# Side-chain changes in a minibinder against citrate lyase holo-[acyl-carrier protein] synthase

A loop phenylalanine, set beside a helix rich in charged residues, marked the site on citrate lyase holo-[acyl-carrier protein] synthase from Eubacteriales. The binder had 71 residues and two helices. All structures and changes in binding were computed, not measured.

Target sequence: MNSFMNSEKMKLLEEILKGKEERVELQKKLIYKYNKTLVSFSLNIPGLYKVKNKYLIIFNAGIEALIKEAKKQKLEILDIKENITKAGFDGFLVVNADAYTVKKMTIFIEENHSLGRLFDLDVFDNNFNQISRTKFGVGKRKCLICDNEANVCRRESNHLLEEVLNKINILINEYII

Starting binder: QDEMFDYFLYFLEDFFDDFLKEYSRAEFKIEKNGGTEEEYKQLDEGYQKQFQKFLLEFLKEFSELFEEDNQ

Structure prediction before any mutation:
Amino acid sequence: MNSFMNSEKMKLLEEILKGKEERVELQKKLIYKYNKTLVSFSLNIPGLYKVKNKYLIIFNAGIEALIKEAKKQKLEILDIKENITKAGFDGFLVVNADAYTVKKMTIFIEENHSLGRLFDLDVFDNNFNQISRTKFGVGKRKCLICDNEANVCRRESNHLLEEVLNKINILINEYII
Amino acid sequence: QDEMFDYFLYFLEDFFDDFLKEYSRAEFKIEKNGGTEEEYKQLDEGYQKQFQKFLLEFLKEFSELFEEDNQ
């Protein structure tokens, strides 16, 4: 890493990684405080620039969907926290229900909301164990662009960053119309 | 060009995500059980070993891709 331009990108990545550490610290703090199920909400936004006004639209939509669906299912929300770092917009909902019930709710939102493929809704039990989609017979999350799994497509760099960001813009525009 | 460096950034971010997940879960369990200084020390030593292993893998991956790009 001897290039000045690559050094600046590396600095941006370091700030993102610090934001991810902050997210985990908030997760632990809330699980400690309540000893209940936690939903940790982040946005599936690639690249080094994860905080933009247009992404706040996605974040607010996801928070609204979580609150609406929890109310519909009569699941008690004990706390809601929000945080902004270089890693993006983070939401945290403490829910007084078993982690499997909450995971079903989050899968429903991800599968049925028009922006749902941009929602990353992690569910943790009171021992900080993450609840997997595979426990419900549901496949892994799909790529925004193709039929591959999202994590495989990202790891193999199957799409240009600009192509993925353009798809995200299309989804946002369709949502606000 | 920038695609190679972007690949290395994704590689680093992906490793960090996996690492953070494993370490945070271990740290939480130690703290929840009234963690001792020795338990935290052992966790930190494991962290150092895992990070050193990552750096070796990162340098190997970077060297191989750099050689292909310069040919």

Each design was built from the best so far, called the reference. Residues belong to the binder unless assigned to the target.

## Design 1

After D to F at position 17, L to I at 20 and E to P at 27, the predicted interface was far less stable. No reliable pose emerged. D17 and E27 had formed salt bridges with target K20 and K28, which neither replacement could supply, and proline may have distorted the first helix.

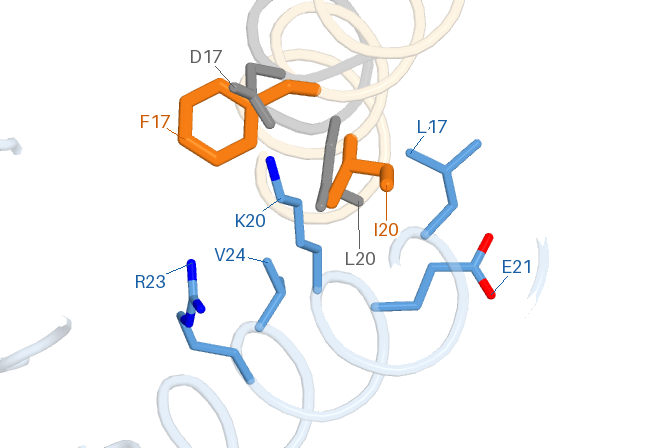
L to I at 20 and D to F at 17 near target K20 and V24, with old side chains gray, new ones orange and target residues blue. These views use one predicted model apiece and draw its polar contacts as dashes; the discussion ignores those that don't recur across predictions.

## Design 2

With E to M at position 3, L to E at 20 and F to L at 28, modelled association was strongly disfavored. The binder could not be placed confidently. Glutamate at 20 may have repelled target E21, while leucine shrank a side chain that had spanned target K28, I31, Y32, N127 and F128.

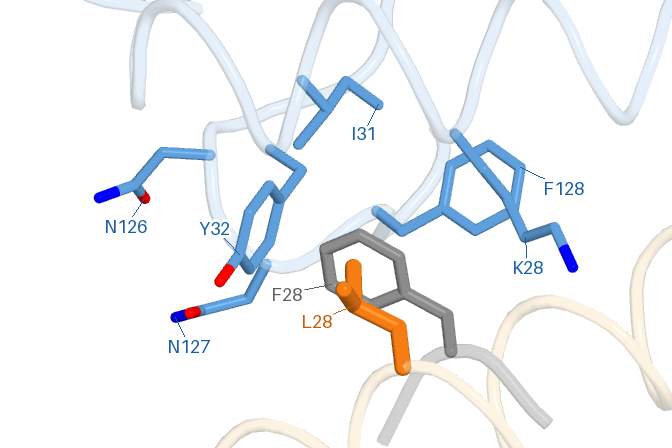
F to L at 28 near target I31, Y32 and F128.

## Design 3

F to K at position 51 gave a computed interface likely better than the reference's. The phenylalanine, on the second helix, had lacked a steady partner, whereas lysine formed a salt bridge with target E21. The pose also shifted, and D2 replaced D6 in pairing with target K9. This design became the reference.

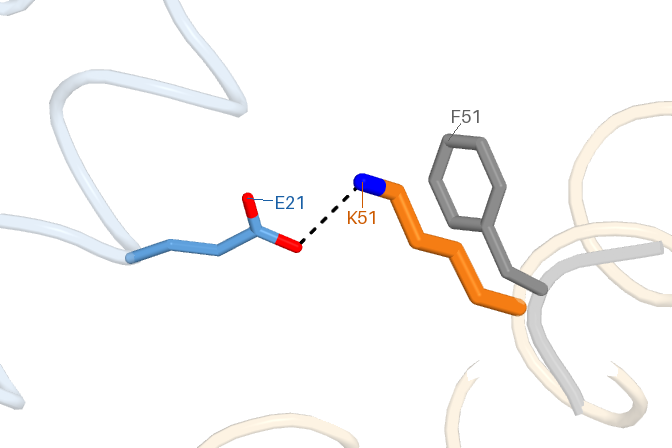
F to K at 51 near target E21, with the old binder overlaid on the new pose.

## Design 4

Introducing F to Y at position 5, Y to V at 10 and E to Q at both 13 and 31 made an about equally tight predicted partner. Q13 gave up salt bridges with target K20 and K50 but lay against target L13 and K20, perhaps compensating. V10 still met target R154. The reference was retained.

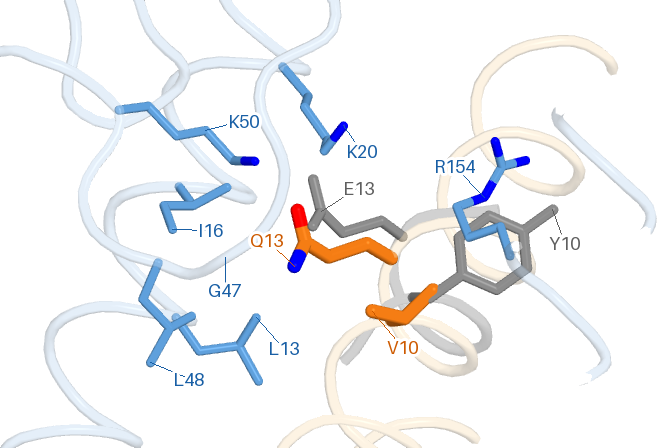
E to Q at 13 and Y to V at 10 near target K20, K50 and R154.

## Design 5

In the prediction, L to M at position 20, S to A at 24 and F to M at 28 appeared neutral. M20 and A24 preserved their predecessors' contacts. M28 lost target Y32 and F128 but held target K28, I31 and N127, suggesting that a flexible hydrophobic chain could serve. The changes were not kept.

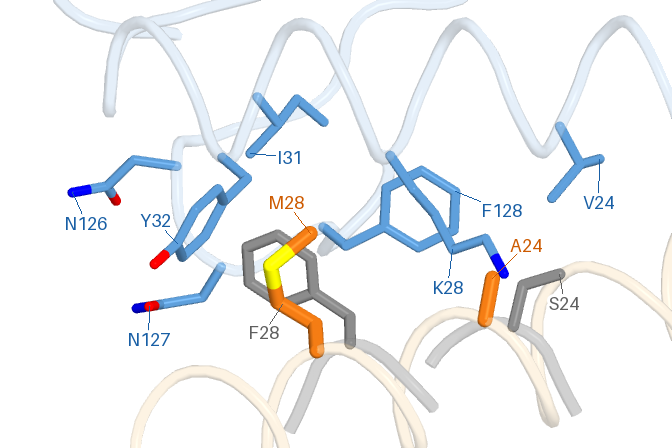
F to M at 28 and S to A at 24 near target K28, I31 and F128.

## Design 6

After Y to K at position 10, F to K at 16 and F to L at 28, the modelled interface was much less stable. There was no dependable pose. Y10 had rested against target R154, and F16 against target L17, K20 and E21, so the lysines plausibly traded packing for repulsion by basic neighbors.

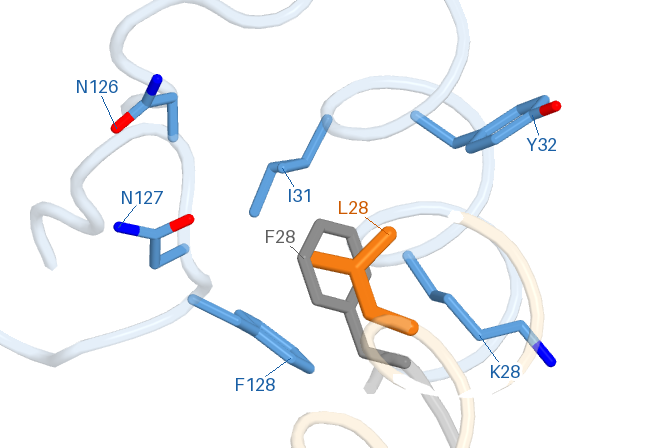
F to L at 28 near target K28, Y32 and F128.

## Design 7

With D to E at position 2, predicted association was on par with the reference. Both acids formed a salt bridge with target K9, so the extra length apparently mattered little. Aspartate stayed.

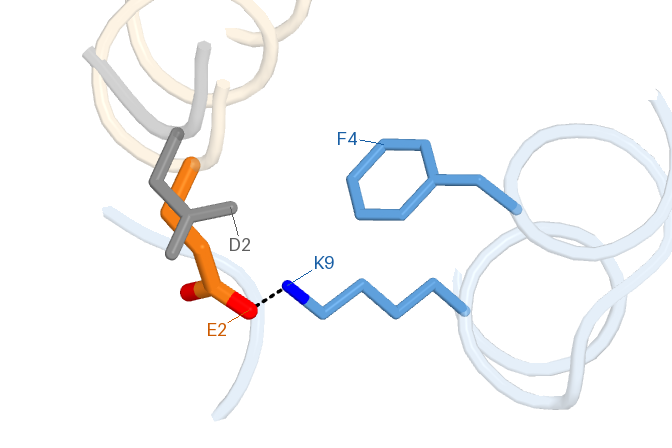
D to E at 2 near target F4 and K9.

## Design 8

F to W at position 5, R to L at 25 and F to L at 28 gave a computed interface likely worse than the reference's. W5 exchanged target L48 for target M10. L25 lost arginine's hydrogen bonds to target N129 and the target F128 backbone, and L28 reached only target F128. A looser hold on that loop was a plausible cause.

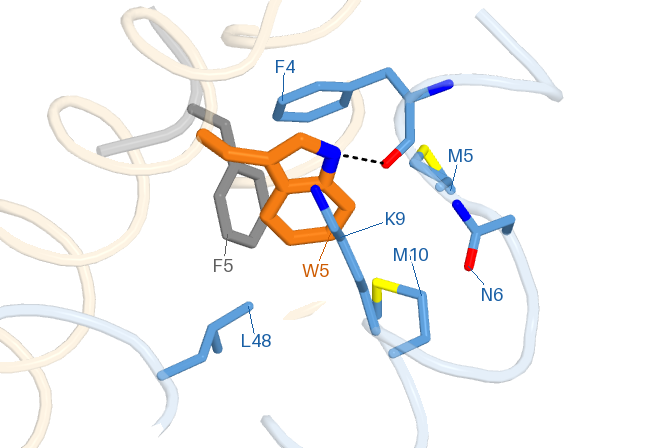
F to W at 5 near target K9, M10 and L48.

## Design 9

Introducing Y to K at position 7, K to M at 21 and S to G at 24 made a tighter predicted partner. K21 had hydrogen-bonded to target Q130, while methionine settled against target F124 and F128. K7 and G24 only grazed the target, so this nonpolar packing was a possible explanation, though not isolated. All three changes were carried forward.

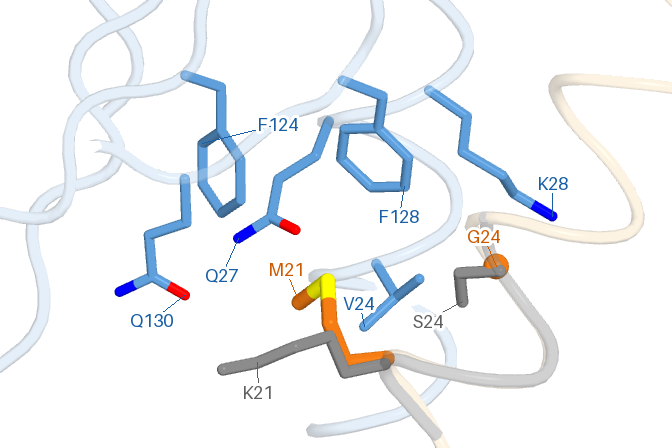
S to G at 24 and K to M at 21 near target V24, F124 and F128.

## Design 10

In the model, L to F at position 12, R to K at 25, L to E at 59 and F to L at 62 appeared to boost binding. The larger F12 reached target L17 as well as target L13. K25 stayed against target F128 and E59 against target M10, while L62 lost steady contact. F58 also gained target M10. No single change could be credited, and the set entered the reference.

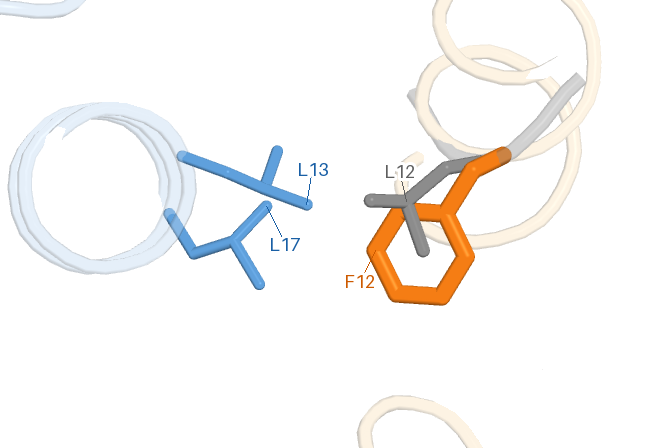
L to F at 12 near target L13 and L17.

## Design 11

After E to D at position 13, F to L at 28, E to R at 31 and L to G at 55, the predicted interface was far less stable. The shorter D13 lost the salt bridge to target K50, L28 lost target K28, and R31 still met target Y32. Glycine removed packing against target E14 and L17 and may have weakened the second helix.

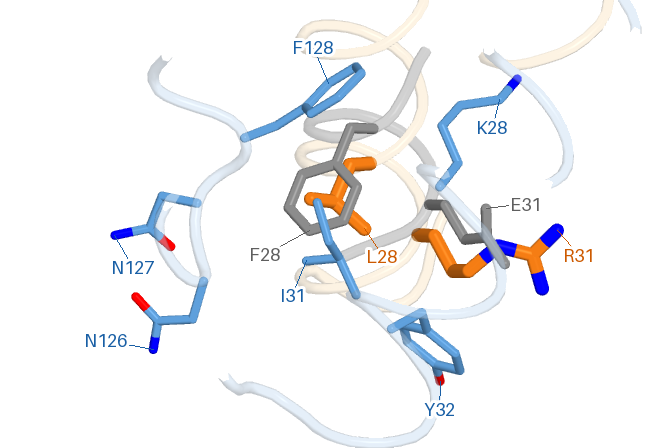
F to L at 28 and E to R at 31 near target K28 and Y32.

## Design 12

With D to E at position 2, F to E at 11 and S to N at 63, computed association was favored over the reference. N63 hydrogen-bonded to target N6, which serine had only brushed, and L62 and F66 gained contacts nearby. E11 largely withdrew from target R155, and E2 still paired with target K9. Since the position 2 change had been neutral alone, the others probably mattered more. All three were kept.

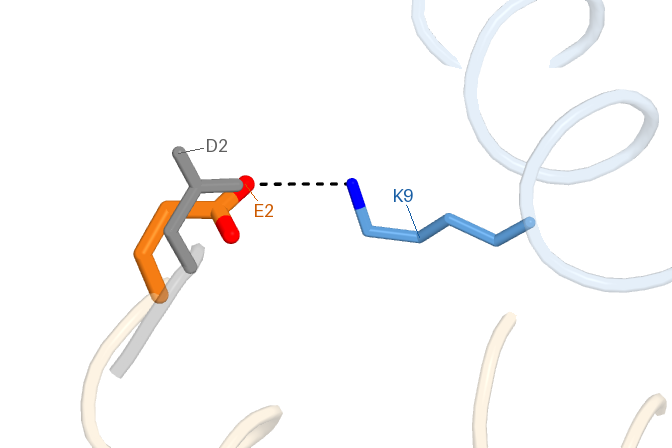
D to E at 2 near target K9.

## Design 13

E to Q at position 3, E to D at 27 and N to Q at 70 gave a modelled interface likely equal to the reference's. Q3 still lay against target L160, D27 preserved the salt bridge with target K28, and Q70 scarcely reached target N2. These conservative changes were not adopted.

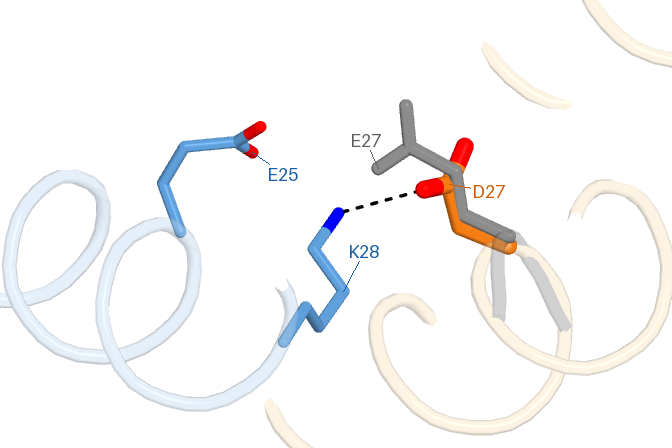
E to D at 27 near target E25 and K28.

## Design 14

Introducing E to Q at position 3, D to M at 6 and L to F at 62 made a looser predicted partner. Q3 and M6 added contacts, and F62 met target N6, K9 and M10 as leucine had. However, E2, N63 and F66 lost polar links to target K9, N6 and N2, respectively, perhaps because the bulkier side chains altered the fit.

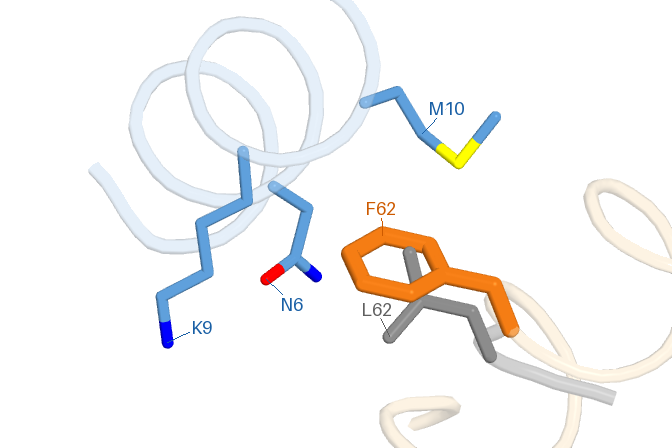
L to F at 62 near target N6, K9 and M10.

## Design 15

As computed, E to D at position 27, E to V at 31, G to K at 46 and E to A at 67 appeared neutral. D27 still paired with target K28, and valine took over the packing against target Y32. Positions 46 and 67 remained peripheral. The reference stood.

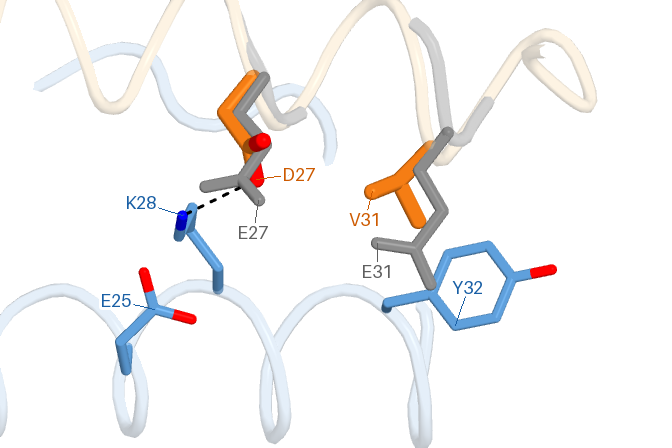
E to D at 27 and E to V at 31 near target K28 and Y32.

## Design 16

After M to K at position 4, D to K at 14 and K to V at 32, the predicted interface was plausibly as stable as before. Positions 4 and 14 had little or no contact either way. Position 32 traded a hydrogen bond with target N127 for packing against target Y32. Nothing was carried forward.

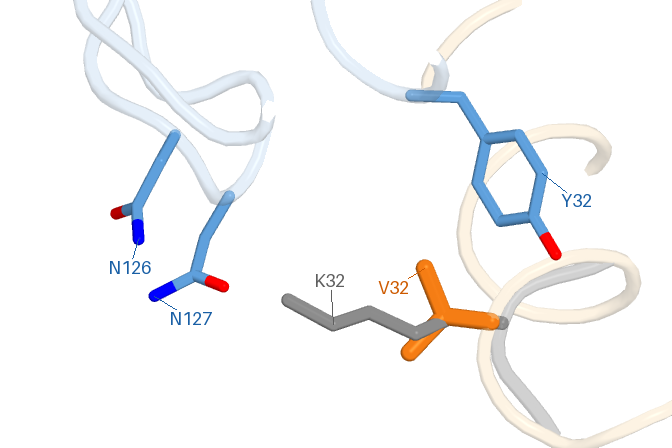
K to V at 32 near target Y32 and N127.

## Design 17

With E to I at position 2, E to P at 27, F to S at 28 and K to E at 51, modelled association was strongly disfavored. Salt bridges to target K9, K28 and E21 vanished, and E51 faced a like charge in target E21. Serine kept none of the ring's packing, and proline may have disturbed the helix.

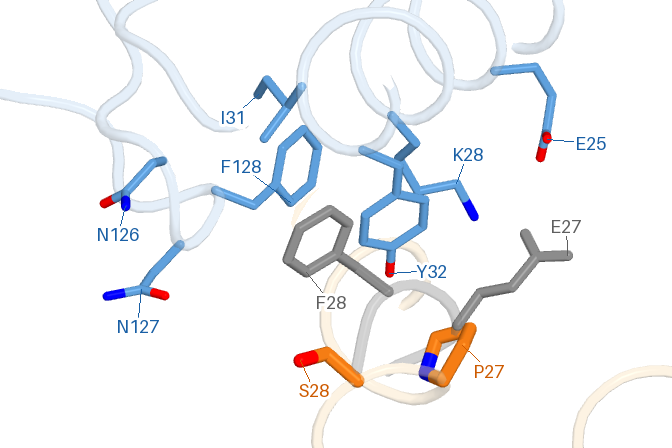
F to S at 28 and E to P at 27 near target K28, Y32 and F128.

## What the target favored

Design 12 was the best overall, with far better predicted binding than the start. It combined the changes from designs 3, 9, 10 and 12.

Final binder: QEEMFDKFLYEFEDFFDDFLMEYGKAEFKIEKNGGTEEEYKQLDEGYQKQKQKFLLEFEKELNELFEEDNQ

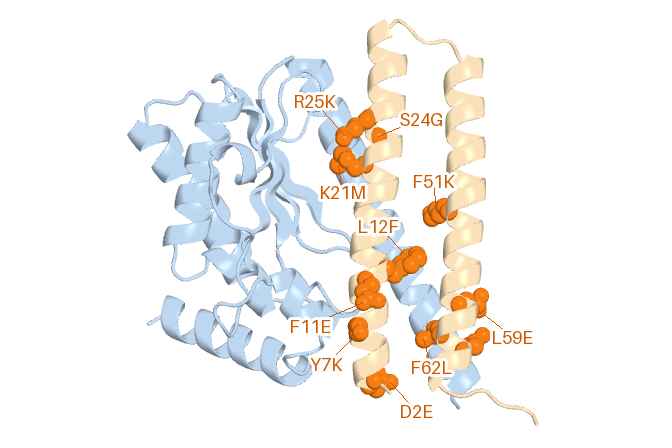
The final complex, with the target pale blue, the binder pale orange and side chains differing from the start as orange spheres.

The predictions favored hydrophobic side chains at positions 12, 16, 20, 55 and 58, along target M10, L13, L17 and V24. They also favored methionine at 21 against target F124 and F128, and phenylalanine at 28 against target I31, Y32 and F128, where methionine was tolerated.

Around this core, lysine at 51 opposite target E21 was the only gain traced to a single change. The favored design also placed acids at 2, 13, 17 and 27 opposite target lysines, although glutamine at 13 was tolerated, and N63 beside target N6. Positions 31 and 32 accepted valine.

The predictions disfavored designs with leucine or serine at 28, proline at 27, glycine at 55, lysine at 16, or glutamate at 20 or 51. Each came with other changes, so its individual cost remained an inference.